# Side chain by side chain: a minibinder for a WYL domain-containing protein

A tryptophan sits on one strand of this target, offering a broad aromatic face to any helix that lies across it. It belongs to a WYL domain-containing protein from Nocardia arizonensis, and the site around it mixes greasy side chains with aspartates. All structures and outcomes here were computed, not measured.

Target sequence, possibly one domain of the protein: MPRNMWFSLCRMRCRVVPAASPDSQSKCSPYEHFYGRAGEHSERLVDPWGLVDKDGIWYLVAGTERGERTFRVDRITEATDTDETAHRPADFDLSSAWDQVVDAMEQRRSMTAATVLIAPELLPVLRDQQGRHCEVEGPVPDGRTRVRVTAPTPRMIAQQLAGWGAEIEVVAPRSVRDELTRIGAELVDRYARDPARLRERGHRPADAVPVADPGALERREP

Starting binder, 64 residues: MKAKSLSEIIVRMIKIVNEIKKNGKGENSKELREEFIELMKQLKEFGGSPNKEAFKSFLKLLKQ

In silico complex, binder last:
């Protein structure tokens, strides 16, 4: 830490414009909890802890009464310093705080996104299941709703969605559709066959004991 | 121009970024760019730590 020059840490008054769209939260969330009504400014008194940037977007890292927050600088229309003393935790480290912000943003950027179509009456269930990883994009002409679903990998999206069966359709990307196809084929191979037909195919399990209790144990385990 | 506090540095840097976005390139942008670089050096002295990407991103902003 550089020599502390004993200069006062002063609070800063900011006027913040709300996010351009409520559903554009994915650009600033969770590091910007601010959005107001359309066309309104919000005035905040904050403890400025540092400035950081990520890919040309500048963020203010600041303390508030609700804890550490990040604010997009391009949404701060006015900023003035004050003569009020700011508070910064003694163990605060801007590099560490910035690394955490970057890691969260990089993880969001590296996430796979899928375009999903679902009936409007089922949309609330999907949103509850996916939380913030489900963004509504709007209706399509056939009456369904287009939704953007995200996860770290195509396999994870497919795993989360496979249980929906035909009640959803993944339009893109191909990588997610391929994973769903694989899961479907595996499920058909595992569950669609009559036990008698499995034995008829000539590939008997090493243990030839007949299945007597369907609820107890898979034949393949031991 | 020597800032007296971290908040003074941050307020001025915010104003410079917004001024460049508002007025576009060419008008006073060279002087604002130089001031921003100086403020970044002062920010490091107060224990701020803009990473190397911050400077590179600022240059990209000026070229828009």

The binder's first helix ran along the target's Cys10, Met12, Leu51 and Val73, while its second and third helices reached the tryptophan, Trp58. Each candidate was built from the reference, the best design so far, and displaced it only by scoring above it. Replacements always refer to the binder.

## K4F, F46V and N51E

This candidate scored below the reference. The binder's Phe46, in helix 2, had rested against the target's Phe7, while loop residues Lys4 and Asn51 only grazed the surface. Valine may have been too short to keep the aromatic contact, but the new complex could not be modelled reliably.

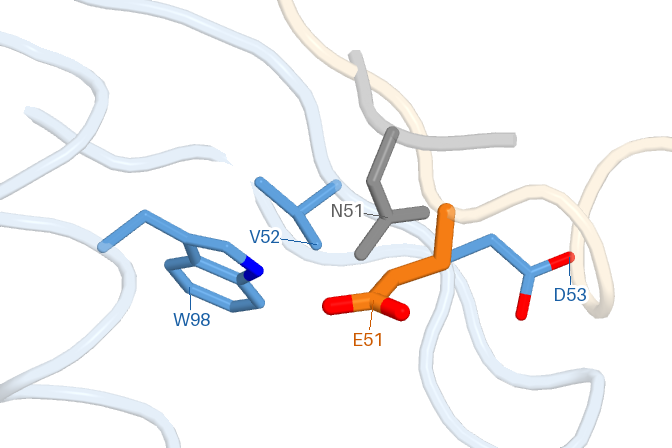
N51E near the target's Asp53 and Trp98, with the old side chain gray, the new one orange and target residues blue. Only one of the repeated predictions is pictured each time, with dashes for its possible hydrogen bonds; the text follows the consensus of the predictions, so the two can differ.

## L6F, I14T and S49L

These replacements made a poorer predicted binder. In helix 1, Leu6 had met the target's Leu9 and Trp49, and Ile14 its Met12, Val73 and Ile76; the binder's Ser49 was peripheral. Threonine plausibly suited that greasy patch less well, though the candidate's placement was uncertain.

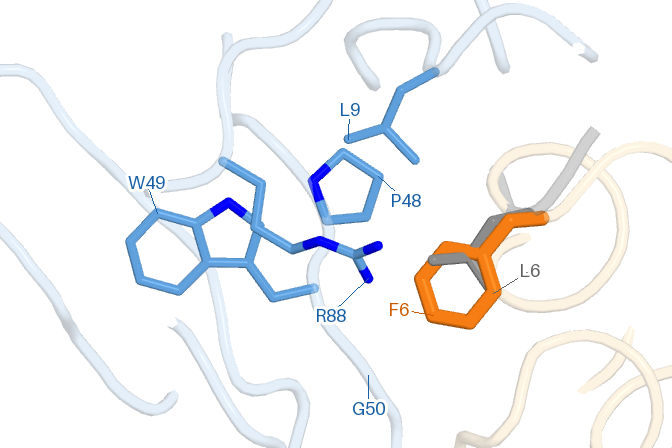
L6F, overlaid on the earlier pose, beside the target's Leu9 and Trp49.

## E8W, I14F, K44A and A54S

Weaker binding was predicted for this set. The binder's Glu8 and Lys44 had contributed little contact, but Ala54, in helix 3, lay against the target's Asp53 and Trp58. Phenylalanine might have crowded the space Ile14 filled, although no dependable model emerged to show it.

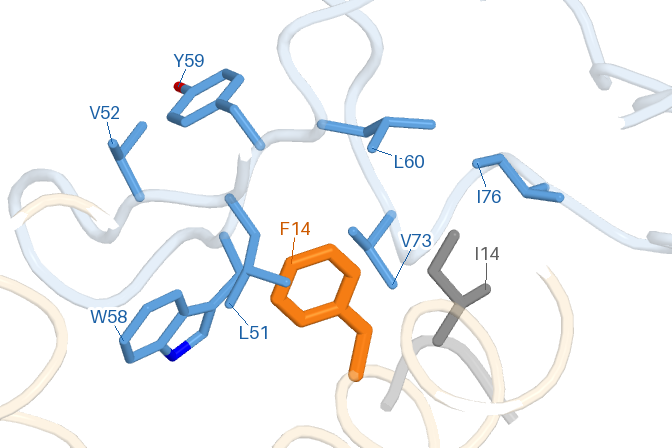
I14F among the target's Leu51, Val73 and Ile76.

## V11L, F36M and G48Y

The candidate was a poorer predicted binder, with no clear docking position. The binder's Val11 had nestled against the target's Met12, Ala79, Thr80 and Asp81, and Phe36 against Trp58, while Gly48 brushed Leu94. Both packing positions stayed hydrophobic, and the contacts did not explain the loss.

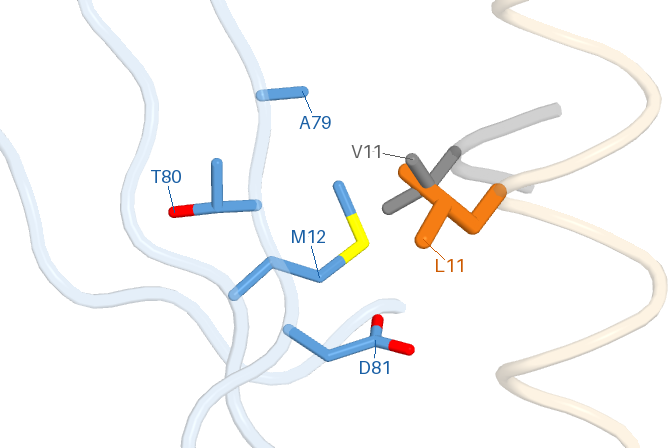
V11L beside the target's Met12, Ala79, Thr80 and Asp81.

## S7H, K21L and F36Y

This combination scored below the reference and left the binding geometry unresolved. Leucine could not keep the salt bridge from the binder's Lys21 to the target's Asp74. The other replacements added bulk where Ser7 had met the target's Cys10 and a hydroxyl where Phe36 had met Trp58.

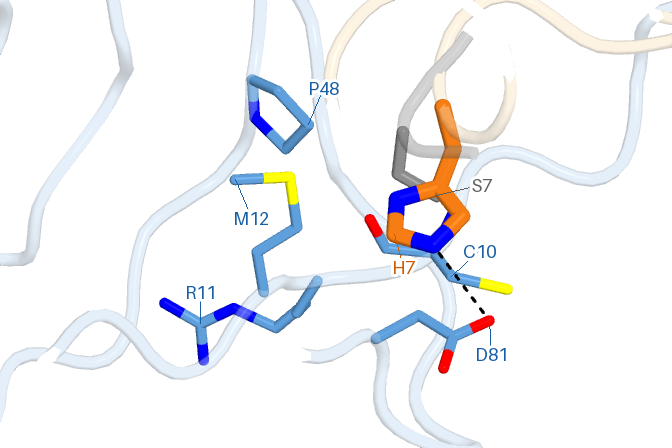
S7H near the target's Cys10 and Pro48.

## K21R, E45R and A54V

The result was predicted to bind more weakly. Arginine preserved the positive charge that had faced the target's Asp74, and the binder's Glu45 had no lasting contact to lose. Valine, branched close to the backbone, may have suited helix 3 poorly, but the model was too uncertain to tell.

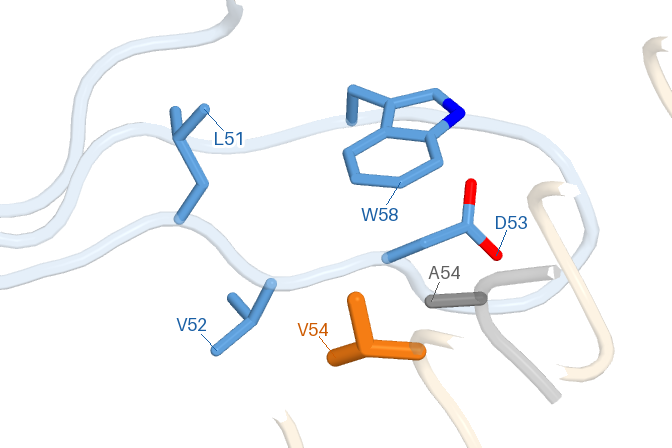
A54V beside the target's Asp53 and Trp58.

## F46V, N51L and S57P

The score fell below the reference's, and no convincing complex appeared. The binder's Ser57 had hydrogen-bonded to the target's Asp53 and Gly56 backbone. Proline lacks that hydroxyl and tends to disrupt helices, a plausible cost alongside shortening Phe46; Asn51 had made only glancing contact.

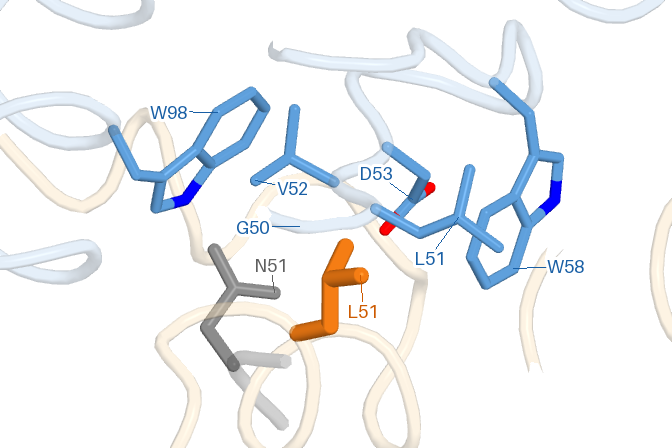
N51L, overlaid on the earlier pose, near the target's Asp53 and Trp98.

## I14E, F36L and E53M

A poorer predicted binder resulted, without a trustworthy pose. Glutamate put a charge where Ile14 had met the target's Met12, Val73 and Ile76, probably an expensive place to bury one. Leucine also shrank the binder residue facing Trp58, while the binder's Glu53 had been marginal.

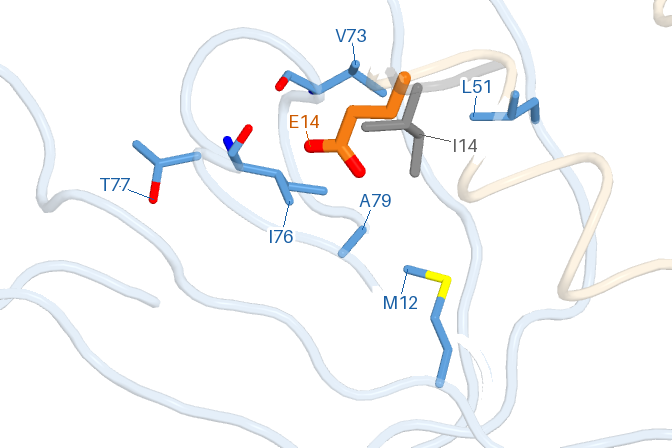
I14E, overlaid on the earlier pose, among the target's Met12, Val73 and Ile76.

## V11W, P50S and A54K

This candidate was predicted to bind more weakly, and its orientation was doubtful. Tryptophan may have overfilled Val11's spot by the target's Met12 and Ala79, and lysine brought a charge toward Trp58. The binder's Pro50 had stayed clear of the interface.

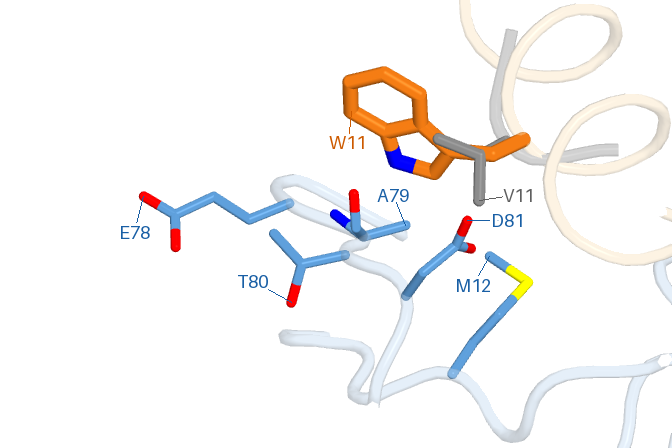
V11W against the target's Met12, Ala79 and Asp81.

## K4F and E45F

The pair scored below the reference. The binder's Lys4 had only skimmed the target's Phe7, and Glu45 had no persistent partner. Both traded charge for an aromatic ring, but the old contacts offered no explanation and the new ones could not be established.

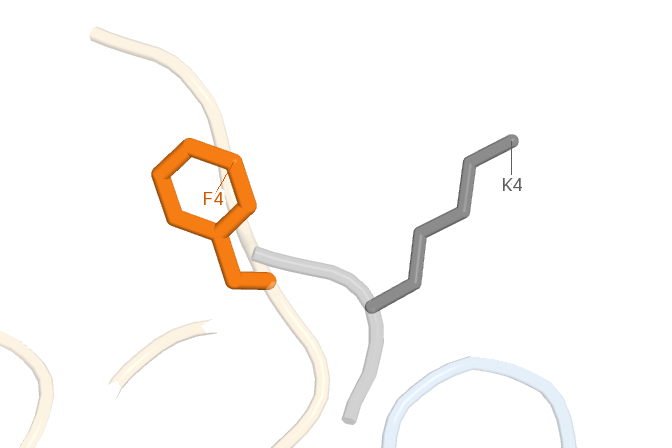
K4F, with no target residue close enough to be drawn.

## E8Q and V17L

This candidate was a far better predicted binder and became the reference. In helix 1, Val17 had touched the target's Val73; the longer leucine reached Trp58 as well. Glu8 had hardly met the target's Asp81, whereas neutral Gln8 settled against it, perhaps relieved of repulsion between acids.

The binder's Asn18 also gained a hydrogen bond to the Val73 backbone, while Ala54 lost touch with the target's Asp53. Neither replacement was tried alone, so the credit was shared.

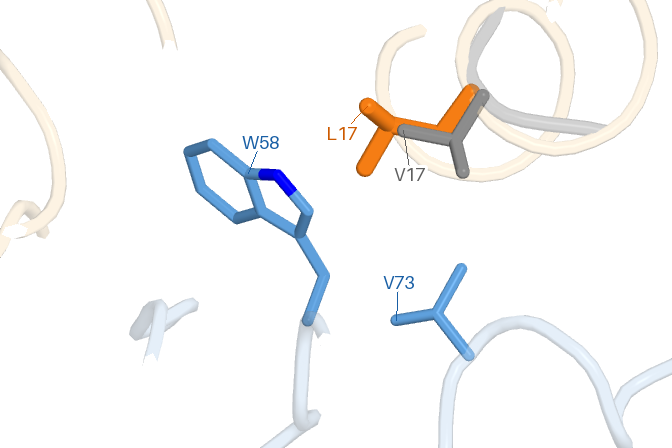
V17L beside the target's Trp58 and Val73.

## S5N, L6Q, V11I and L43H

Tighter binding was predicted, and all four replacements were carried forward. Leu6 had leaned on the target's Leu9; Gln6 kept that contact, spread onto Phe7 and Ser8, and hydrogen-bonded to Arg88 and the backbone of that target loop. An amide appeared to suit this polar edge.

The binder's Asn5 met the target's Cys10, where Ser5 had met Ser8, and both Asn5 and Gln8 hydrogen-bonded to Asp81. Ile11 retained valine's partners. His43, like the leucine before it, only brushed the target, and the binder's Ile10 slipped off Gly50.

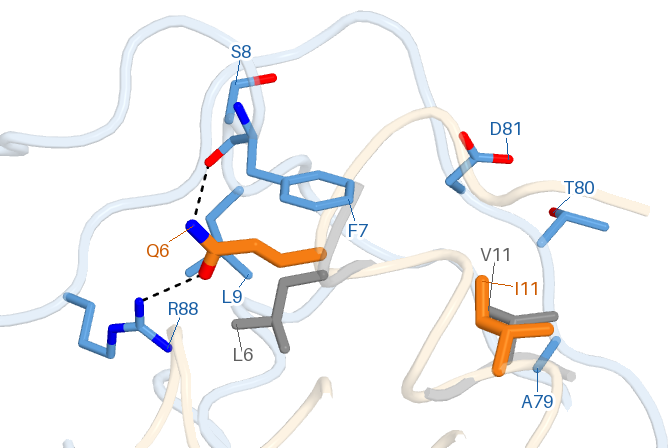
L6Q and V11I near the target's Leu9, Asp81 and Arg88.

## Q6E, I14T and N18D

This candidate scored far below the reference, with no credible placement. The binder's Gln6 had hydrogen-bonded to the target's Phe7 backbone, and Asn18 to the backbone of Val73 and Ile76. Carboxylates cannot donate hydrogen bonds as amides do, which may have compounded the loss of Ile14's hydrophobic bulk.

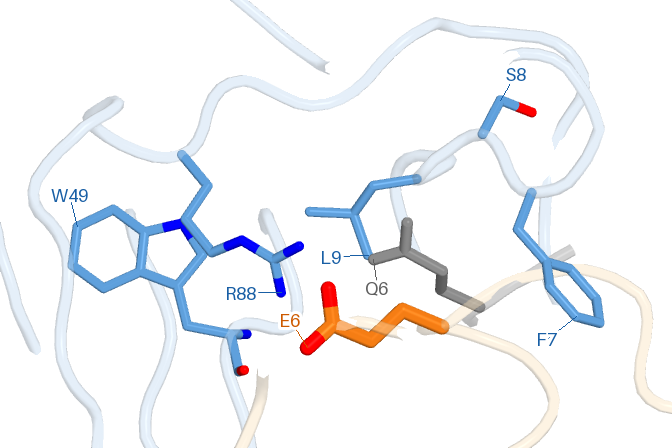
Q6E, overlaid on the earlier pose, near the target's Phe7 and Arg88.

## M13V, L17G, S49Y and N51M

The candidate was a poorer predicted binder, and it shifted on the target. Glycine gave up Leu17's contacts with the target's Trp58 and Val73, while Met51 lost Asn51's contact with Trp98. The binder's Val13 still met the target's Leu51, and Tyr49 found Asp53. New contacts near the start of helix 1 apparently did not offset these losses or the broken bond from Asn5 to the target's Asp81.

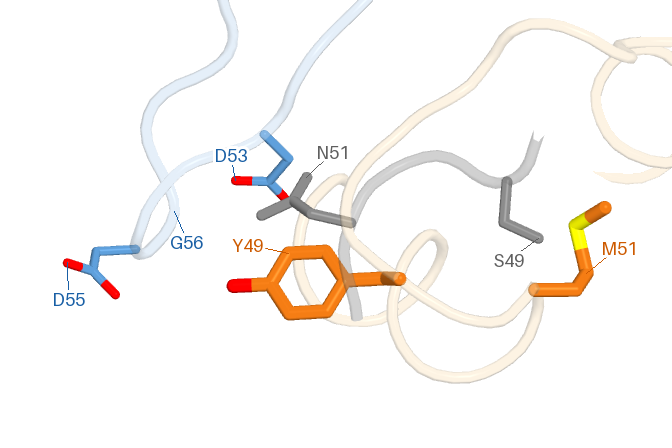
S49Y and N51M near the target's Asp53 and Gly56, with the old binder overlaid on the new pose.

## K21M and E34K

These replacements were predicted to weaken binding. Met21 still touched the target's Asp74 but could not form Lys21's salt bridge, which seemed to matter more than escaping repulsion from the target's Arg72. Binder position 34 stayed off the interface, and Gln6 lost its packing against the target's Ser8.

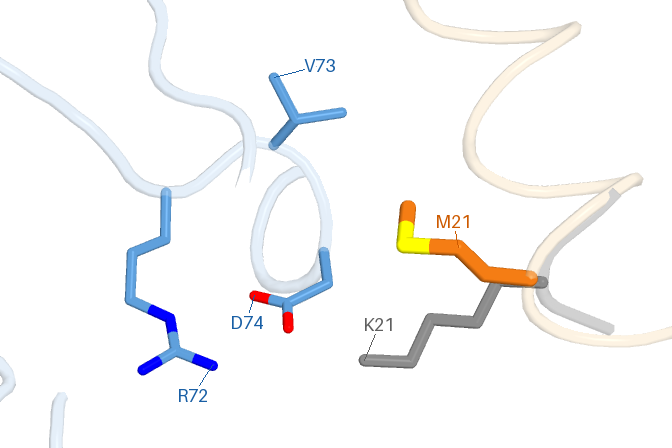
K21M beside the target's Arg72 and Asp74.

## F36M, G47S and A54M

This candidate scored above the reference and replaced it. Both methionines lay against the target's Trp58, as Phe36 and Ala54 had, and their flexible chains may have fitted the ring better. Ser47, in helix 2, firmed up glycine's faint contact with the target's Leu94.

The binder's His43 now pressed on the target's Leu51 and Ser57 hydrogen-bonded to Trp58, although Asn5 lost its contacts and Gln6 its bond to the Phe7 backbone. F36M had also appeared in a losing candidate, so its own contribution remained unclear.

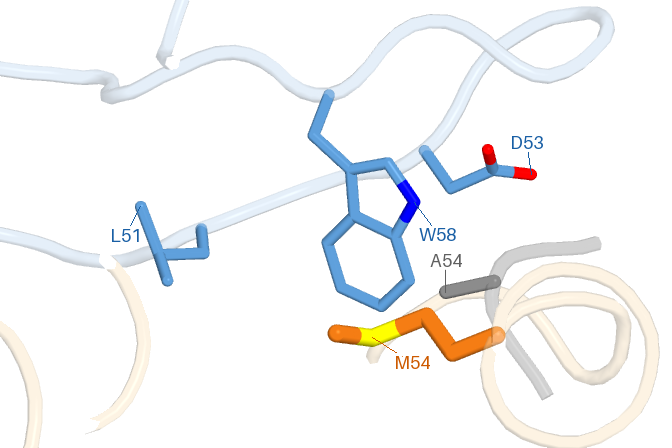
A54M beside the target's Leu51, Asp53 and Trp58.

## What the predictions favor

That last candidate was the best overall, a far better predicted binder than the start, with a confidently modelled interface. It carried S5N, L6Q, E8Q, V11I, V17L, F36M, L43H, G47S and A54M.

Final binder: MKAKNQSQIIIRMIKILNEIKKNGKGENSKELREEMIELMKQHKEFSGSPNKEMFKSFLKLLKQ

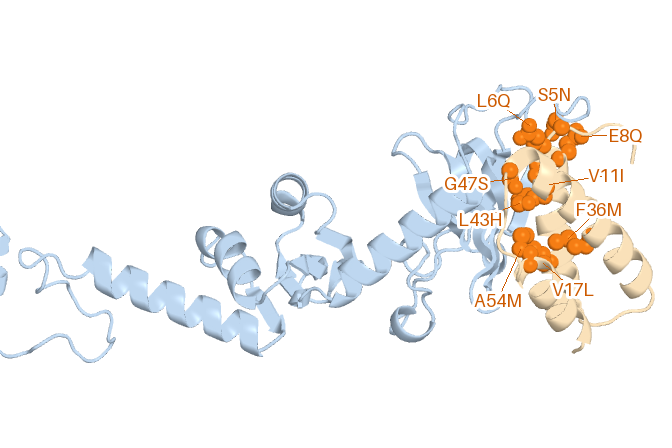
The final complex, with the target pale blue, the binder pale orange and side chains that differ from the start as orange spheres.

The predictions favor an aliphatic stripe along helix 1: Ile10 on the target's Pro48 and Leu51, Ile11 by Met12 and Ala79, and Ile14 among Met12, Leu51, Val73 and Ile76. They also favor surrounding the target's Trp58 with leucine at binder position 17 and methionines at 36 and 54.

Around that core, the preferred binder residues are polar: Gln6 for the target's Arg88, Gln8 for Asp81, Asn18 for the backbone of Val73 and Ile76, Lys21 for Asp74, and Ser57 for Asp53 and Trp58.

Since replacements came in groups, the warnings are tentative. The predictions argue against polar or aromatic residues at binder position 14, tryptophan at 11, glycine at 17, proline at 57, acids in place of the helix 1 amides, and giving up the lysine that pairs with the target's Asp74.